# A nanobody against an Asp23/Gls24 family protein

The starting design is a 117-residue nanobody that sits against a mostly helical face of an Asp23/Gls24 family protein from Actinomycetes. Structures and effects on binding are all computational judgments from a structure prediction model, not measurements.

Target, possibly a single domain: MTTEELAQQVAAAVRAHPAVARLDGGAFGAVATYLPGRRLVGVRIGEGDEPVEVAVVLHADQPIPEVVRALRRDVSRICGGAAVDITVSDLAIPDEA

Starting design: QVQLVESGGGLVQSGDSLRLSCTASGRTSGILSMGWYRQAPGKRRELVADIVGEDNIKYADSVKGRFTISRDNTKDTVYLQMNSLKPEDTAVYYCNAHVLGALGDYWGKGTQVTVSS

Here is the predicted structure of the unmutated complex.
């Protein structure tokens, strides 16, 4: 499985979580994967020992520690047990979800 | 909300093969991965094989080349083909399912595999 395919699988799983409003590029747009003709925002597959990075906006009324733990488990499972860094970059107010 | 039922365990001789199967029922549409773990007496439960989707596969080093995991998504079933079995493969084999967004995994009751020398 290529890095591009892996990143797309991670993004799909993260977007599927009901507490996630959207993926986000983090500070300075740094959390991203470059694909042919576009940029996949919110997922960066690390090199070597670097963790997989995911940046998200969560819905405001969610139990954030539990959501982050579930996302970490999902992403780690997809990435073969790799270390995972989840960044919650913002919270979406209820009428934005 | 997901139930897992294993089958295919048994007593075999060293060098033999076995095929385990595990069928998921209940709210299966959210299953991200299915896999197999095993636990020998006095030891921790360890990963044997895991499949995410259809072809994202991981094996424990001790079983690579001998065991093959496969998945039939039309039946919510995962299989473990175990070839060239050794006495050290003796364990209870547990089916595992990881449901997207869940805080914990689902586990079967396990099936005993015993390999005599």
């Amino acid at each position: 499985m290529t890095t591009e395919e892996l990143a797309q699988q991670v993004a799909a799983a993260v977007r599927a979580h009901p507490a996630v409003a959207r993926l986000d590029g983090g500070a300075f747009g740094a959390v991203a994967t470059y694909l042919p003709g576009r940029r996949l925002v919110g997922v960066r597959i690390g090199e070597g020992d670097e963790p997989v990075e995911v940046a998200v906006v969560l819905h405001a009324d969610q139990p954030i520690p539990e959501v982050v733990r579930a996302l970490r488990r999902d992403v780690s499972r997809i990435c073969g047990g790799a270390a995972v860094d989840i960044t919650v970059s913002d919270l979406a107010i209820p009428d934005e979800a | 909300q997901v139930q897992l039922v294993e089958s295919g365990g048994g007593l075999v001789q060293s060098g033999d093969s076995l095929r385990l199967s595990c069928t998921a029922s209940g709210r299966t549409s959210g299953i991200l991965s299915m896999g197999w773990y095993r636990q020998a007496p006095g030891k921790r439960r360890e990963l044997v094989a895991d499949i995410v989707g259809e072809d994202n596969i991981k094996y424990a080093d001790s079983v690579k080349g001998r065991f093959t995991i496969s998945r039939d998504n039309t039946k919510d079933t995962v299989y473990l083909q175990m070839n060239s079995l050794k006495p050290e493969d003796t364990a209870v084999y547990y089916c595992n399912a990881h449901v997207l967004g869940a805080l914990g995994d689902y586990w079967g009751k396990g099936t005993q595999v015993t390999v005599s020398s």

Numbering is sequential along each chain, with no antibody scheme. The binder's CDR3 follows the target helix bearing E66, R73, D74 and R77. CDR1 meets that helix near its end, and CDR2 reaches the target's I78, G80, M1 and Q9. Each round edits the binder and is compared with the working design, the best so far.

## CDR3 and the CDR2 edge

Round 1. What does L103->I do?

Result: The variant is less likely to bind, by the model. Leucine rests against target E66, while the isoleucine variant cannot be placed reliably. Branching closer to the backbone may fit this spot poorly.

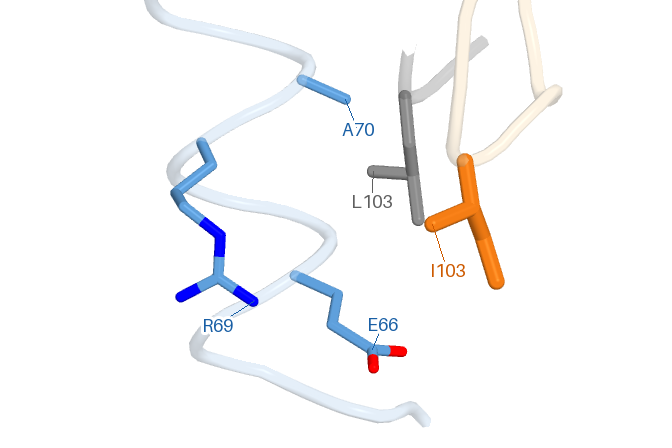
L103->I near E66, R69 and A70, with the old side chain gray, the new one orange and target residues blue. Each close-up shows one of several predicted models, with close polar atoms joined by dashes; the discussion ignores those that don't recur across predictions.

Round 2. How does H98->Q fare?

Result: It comes out far behind in the prediction. H98 lies against target R73 and R77 and hydrogen-bonds to D74. Glutamine can hydrogen-bond too, but leaves the binder's position uncertain, suggesting that the flat ring matters.

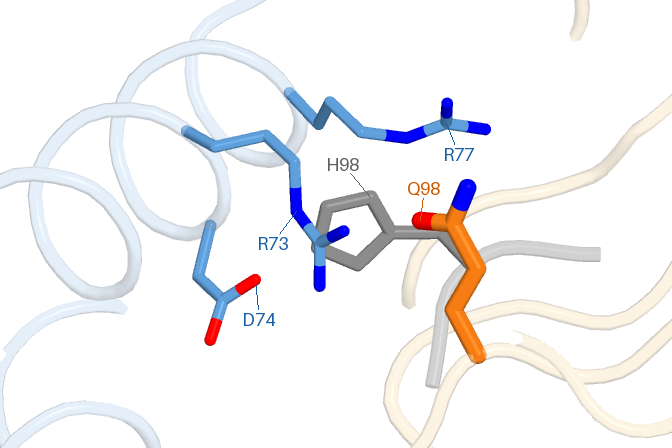
H98->Q beside target R73, D74 and R77.

Round 3. What follows from V52->M?

Result: The edit is predicted to be harmful. Valine nestles against target R77 and I78, where a longer, flexible methionine may not fit. No dependable placement emerges.

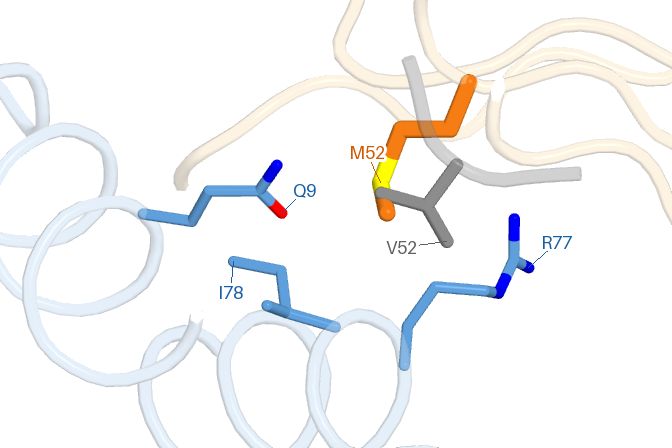
V52->M beside target Q9, R77 and I78.

Round 4. What about N56->M/K58->L?

Result: Binding becomes much less likely, by the model. N56 touches target M1 and hydrogen-bonds to Q9 and the I78 backbone, while K58 bonds to the G80 backbone. Nonpolar side chains cannot make those bonds, a plausible reason for the uncertain docking, though neither edit is isolated.

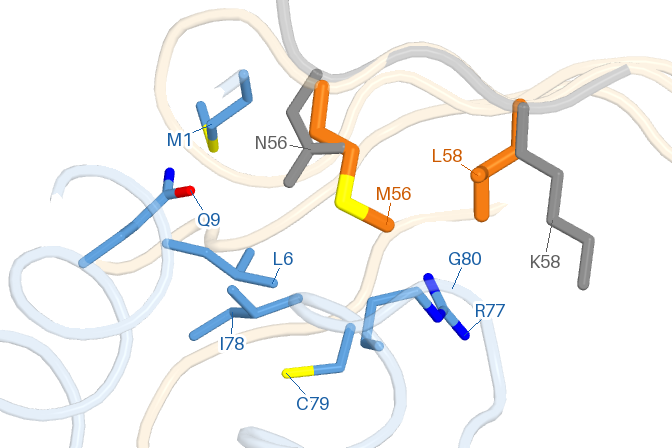
N56->M/K58->L overlaid on the earlier pose, near target M1, Q9, I78 and G80.

Round 5. What does L103->H change?

Result: It comes out ahead in the prediction and becomes the working design. Position 103 trades its contact with target E66 for a backbone hydrogen bond to R73, while binder D105 loses its salt bridge to R73. The loop may settle differently, but this exchange does not clearly explain the gain.

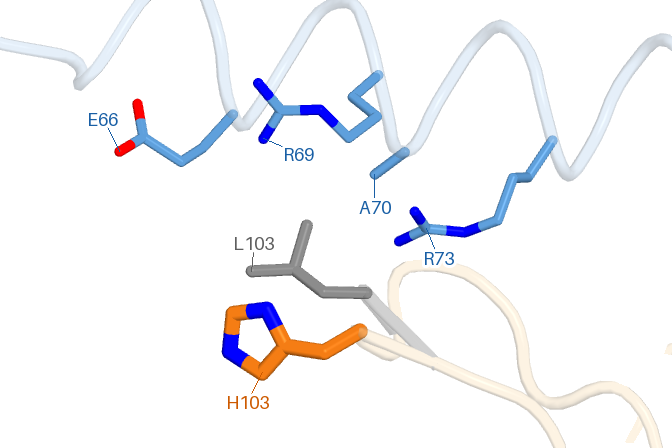
L103->H beside target E66, R69, A70 and R73.

## CDR1 and the tip of CDR3

Round 6. How does L32->F/S33->G/N56->P perform?

Result: The combination is predicted to be very harmful. L32 covers target D74, R77 and I78, S33 hydrogen-bonds to R77, and N56 bonds to Q9 and I78. Glycine and proline lack those polar groups and phenylalanine adds bulk, so any of them could underlie the unresolved binding mode.

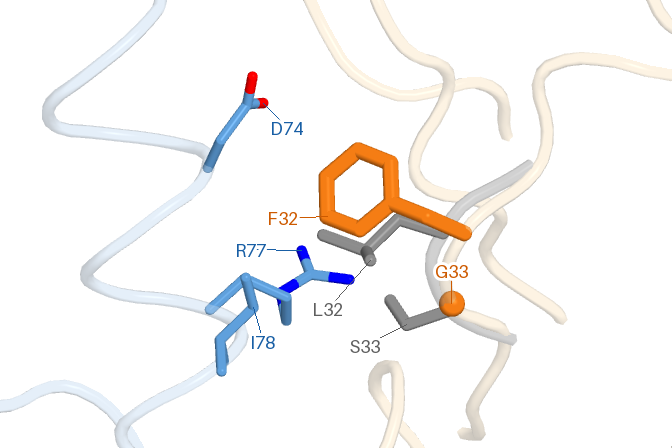
L32->F/S33->G overlaid on the earlier pose, near target D74, R77 and I78.

Round 7. What happens with L100->F?

Result: The variant falls far behind in the prediction. Leucine fits against target A13 and D74, between two helices. With phenylalanine the complex is poorly defined, perhaps because a rigid ring is too large there.

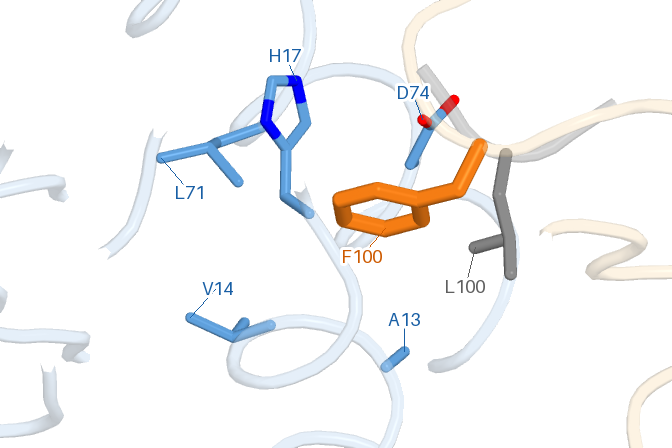
L100->F among target A13, V14, H17, L71 and D74.

Round 8. What is the effect of L32->A/N96->E/A102->L?

Result: This design is far less likely to bind, by the model, and has no reliable placement. The edits shorten L32, put a charge where N96 hydrogen-bonds to target R77, and enlarge A102, whose backbone bonds to R73. Their effects cannot be separated here.

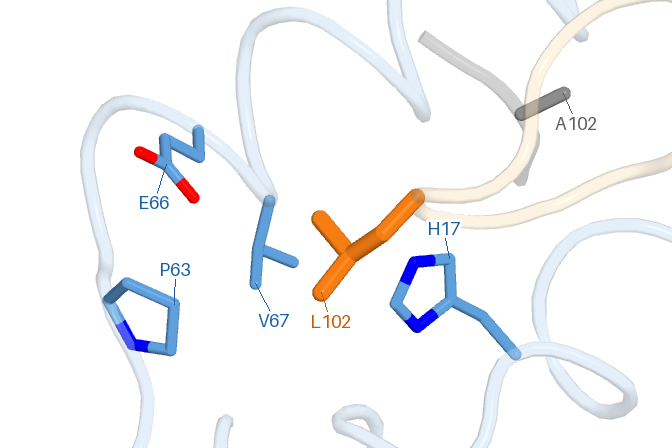
A102->L near target H17, P63, E66 and V67.

Round 9. And L32->A alone?

Result: It is predicted to be severely harmful, again with uncertain docking. Alanine probably cannot cover target D74, R77 and I78 as leucine does. This edit could account for round 8 by itself, leaving the other two unjudged.

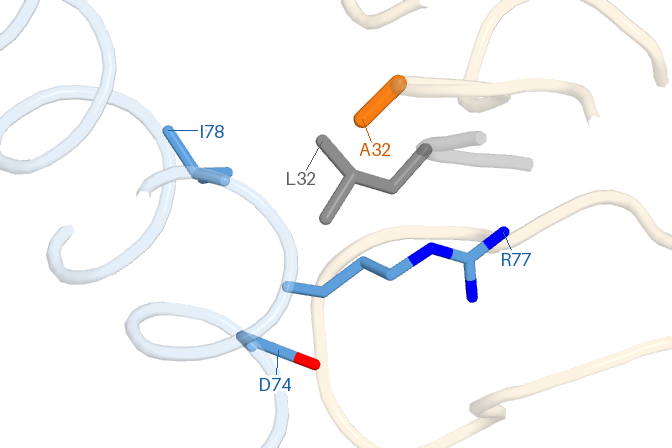
L32->A beside target D74, R77 and I78.

Round 10. How does A102->G/G104->R fare?

Result: The pair is predicted to be helpful and is carried forward. G102 keeps the backbone bond to target R73, and R104, like the glycine before it, only grazes R73. Binder D105 regains its salt bridge to R73. A subtly repositioned loop could be responsible, but neither edit can be credited alone.

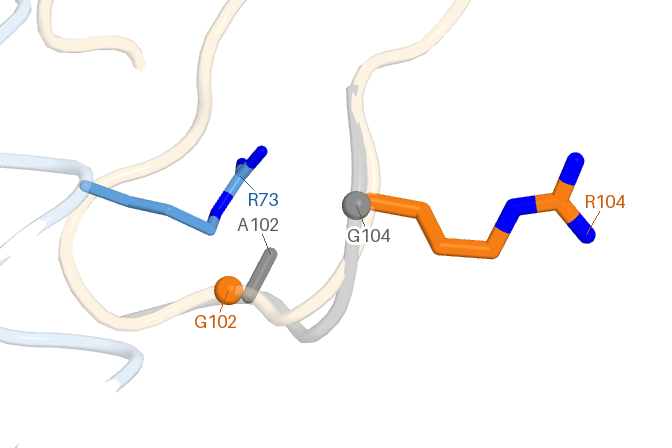
A102->G/G104->R beside target R73.

Round 11. What comes of L32->F/L100->I/G102->Y?

Result: It lands well behind in the prediction, by a large margin. The edits reshape both leucines flanking target D74 and put a large ring where G102's backbone bonds to R73. Crowding might explain why the model cannot settle the binder, but the cause is not isolated.

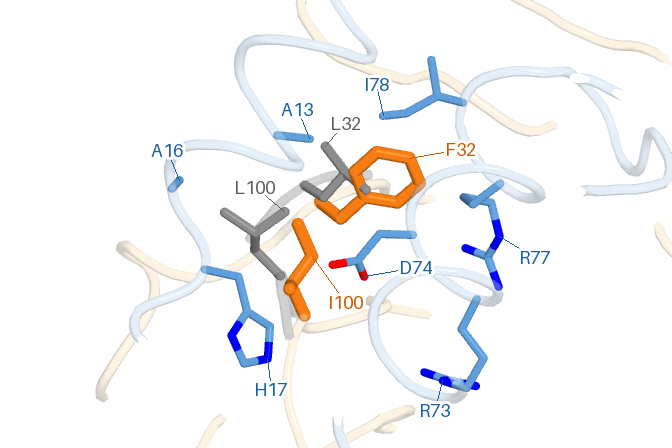
L100->I/L32->F overlaid on the earlier pose, near target A13, D74, R77 and I78.

## The CDR2 rim and the flank of CDR3

Round 12. What does N56->Y/D105->A do?

Result: By the model, binding is much less likely, and the docking is unclear. Alanine cannot make D105's salt bridges to target R73 and R77, and tyrosine is unlikely to reproduce N56's bonds to Q9 and I78. Either loss could matter.

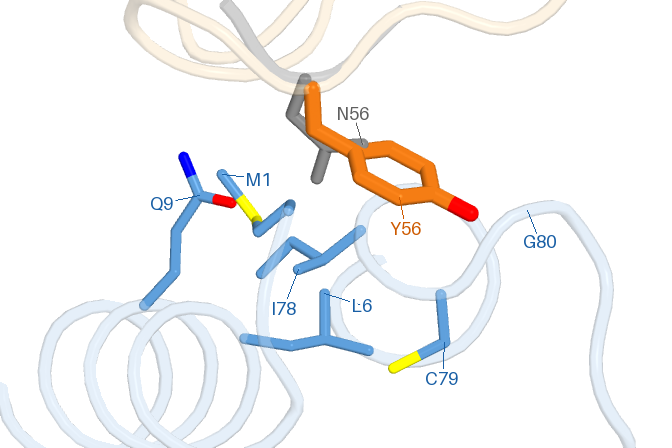
N56->Y overlaid on the earlier pose, near target M1, Q9 and I78.

Round 13. What about K58->H?

Result: The edit is predicted to be harmless but no improvement, so K58 stays. Histidine still touches target G80, without the hydrogen bond. Elsewhere, binder H103 gains contact with E66 and binder D50 loses its salt bridge to R77. Both lost interactions appear dispensable in this setting.

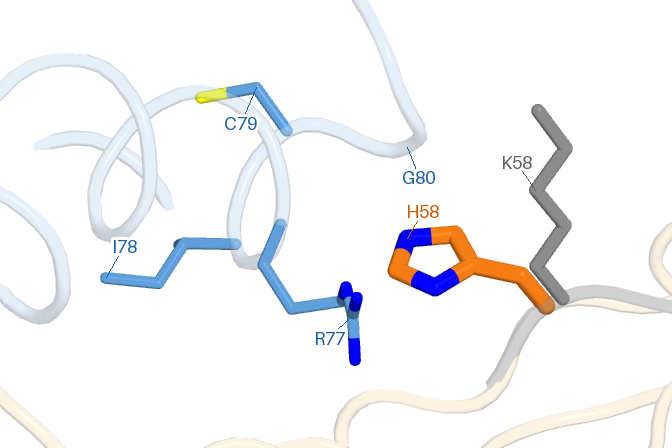
K58->H near target R77, I78, C79 and G80.

Round 14. How does V99->L/H103->L/R104->Q perform?

Result: It is more likely to bind, by the model, and becomes the working design. H103 had come to only skim target E66 and R73, whereas leucine lies against E66, R69 and A70. Positions 99 and 104 remain marginal to target D74 and R73, respectively. Broader packing at 103 is a plausible cause, but histidine beat leucine in round 5, so the neighboring residues probably matter.

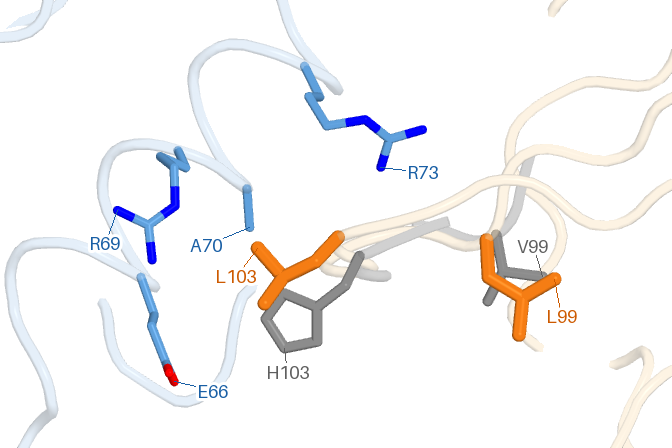
H103->L/V99->L near target E66, R69, A70 and R73.

## CDR3 along the helix

Round 15. What follows from D55->N/H98->S/G101->Q?

Result: The trio is predicted to be very harmful, with no trustworthy placement. D55 only brushes target M1, but H98 contacts R73, D74 and R77, and G101's backbone bonds to D74. Losing the ring fits round 2, although a side chain at 101 could also crowd the turn.

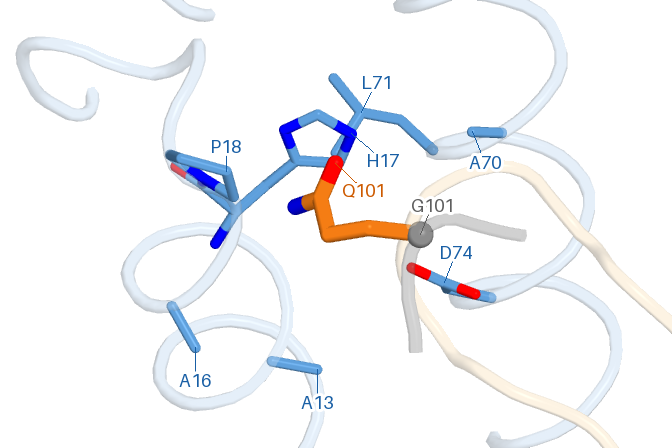
G101->Q overlaid on the earlier pose, near target A13, H17, A70 and D74.

Round 16. What does L103->V change?

Result: It comes out behind in the prediction. Valine gives up the contacts with target E66, R69 and A70 and only grazes R73. It is shorter than leucine and, like isoleucine, branches next to the backbone, which may keep it off the helix.

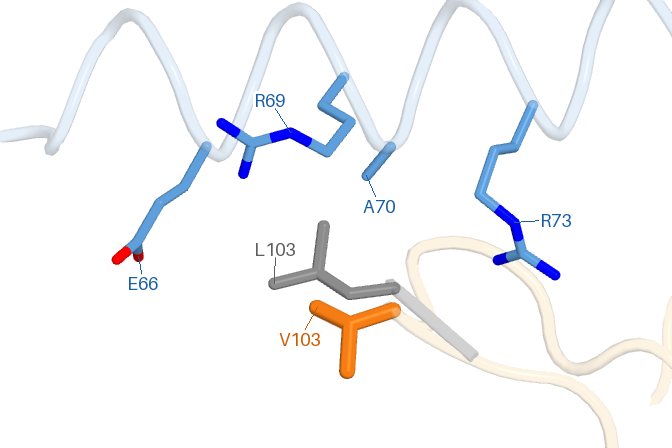
L103->V beside target E66, R69, A70 and R73.

Round 17. What happens with H98->D?

Result: The variant is far less likely to bind, by the model, and its position is uncertain. Aspartate might seem suited to target R73 and R77, but it removes the ring lying against them and puts a negative charge beside D74, histidine's hydrogen-bond partner.

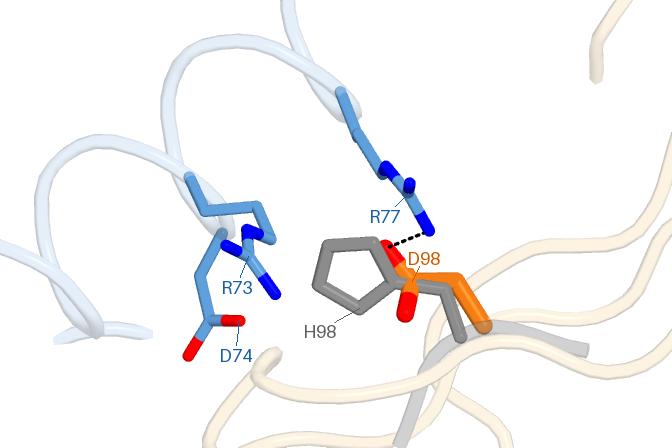
H98->D beside target R73, D74 and R77.

Round 18. How does L103->W fare?

Result: It is predicted to be strongly harmful. Tryptophan still meets target E66 and A70 but loses R69. That small change hardly explains so large a drop, though the bulky ring may sit awkwardly.

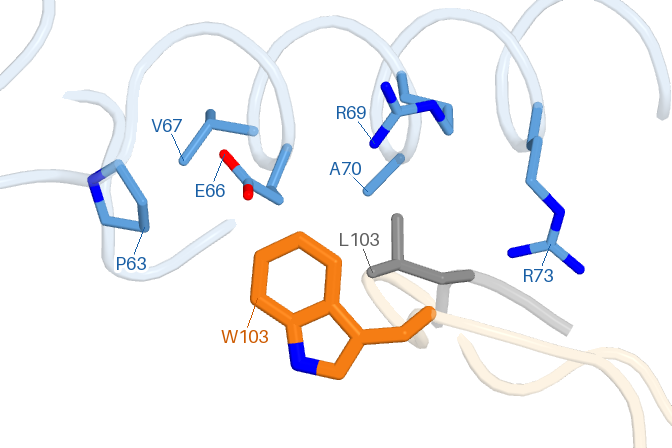
L103->W near target E66, R69, A70 and R73.

## What this target wants

The best design is that of round 14, which comes out far ahead of the start in the prediction, with a confidently modelled interface. Its net edits are V99->L/A102->G/G104->Q, with position 103 back at leucine.

Final design: QVQLVESGGGLVQSGDSLRLSCTASGRTSGILSMGWYRQAPGKRRELVADIVGEDNIKYADSVKGRFTISRDNTKDTVYLQMNSLKPEDTAVYYCNAHLLGGLQDYWGKGTQVTVSS

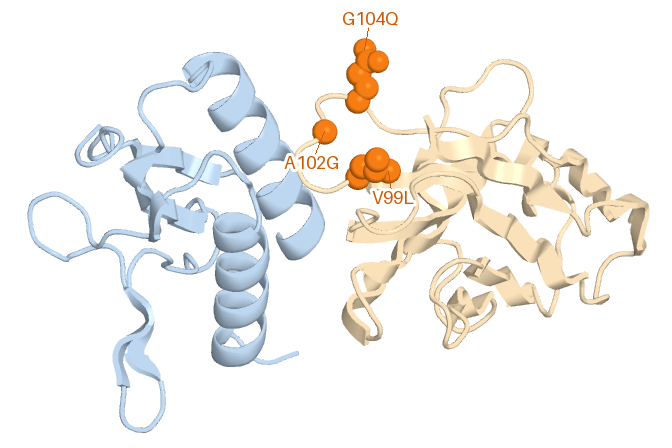
The whole final complex, with the target pale blue, the binder pale orange and side chains that differ from the start as orange spheres.

The predictions favor a binder that surrounds target R73, D74 and R77. On the binder, that means a histidine at 98 touching all three, an acidic D105 bridging both arginines, and S33, D50 and N96 as polar partners for R77. Glycines at 101 and 102 offer backbone bonds to D74 and R73. At the rim, N56 bonds to target Q9 and I78, while 58 accepts lysine or histidine. Support for S33, N56, N96, G101, G102 and D105 rests only on contacts and combined edits.

Around this polar center, the predictions favor moderately sized aliphatic side chains: L32 and V52 against target I78, L100 against A13, and L103 along E66, R69 and A70, with histidine an alternative at 103 in some loop contexts. They argue against replacing H98, shrinking L32, lengthening V52, and placing phenylalanine at 100 or isoleucine, valine or tryptophan at 103.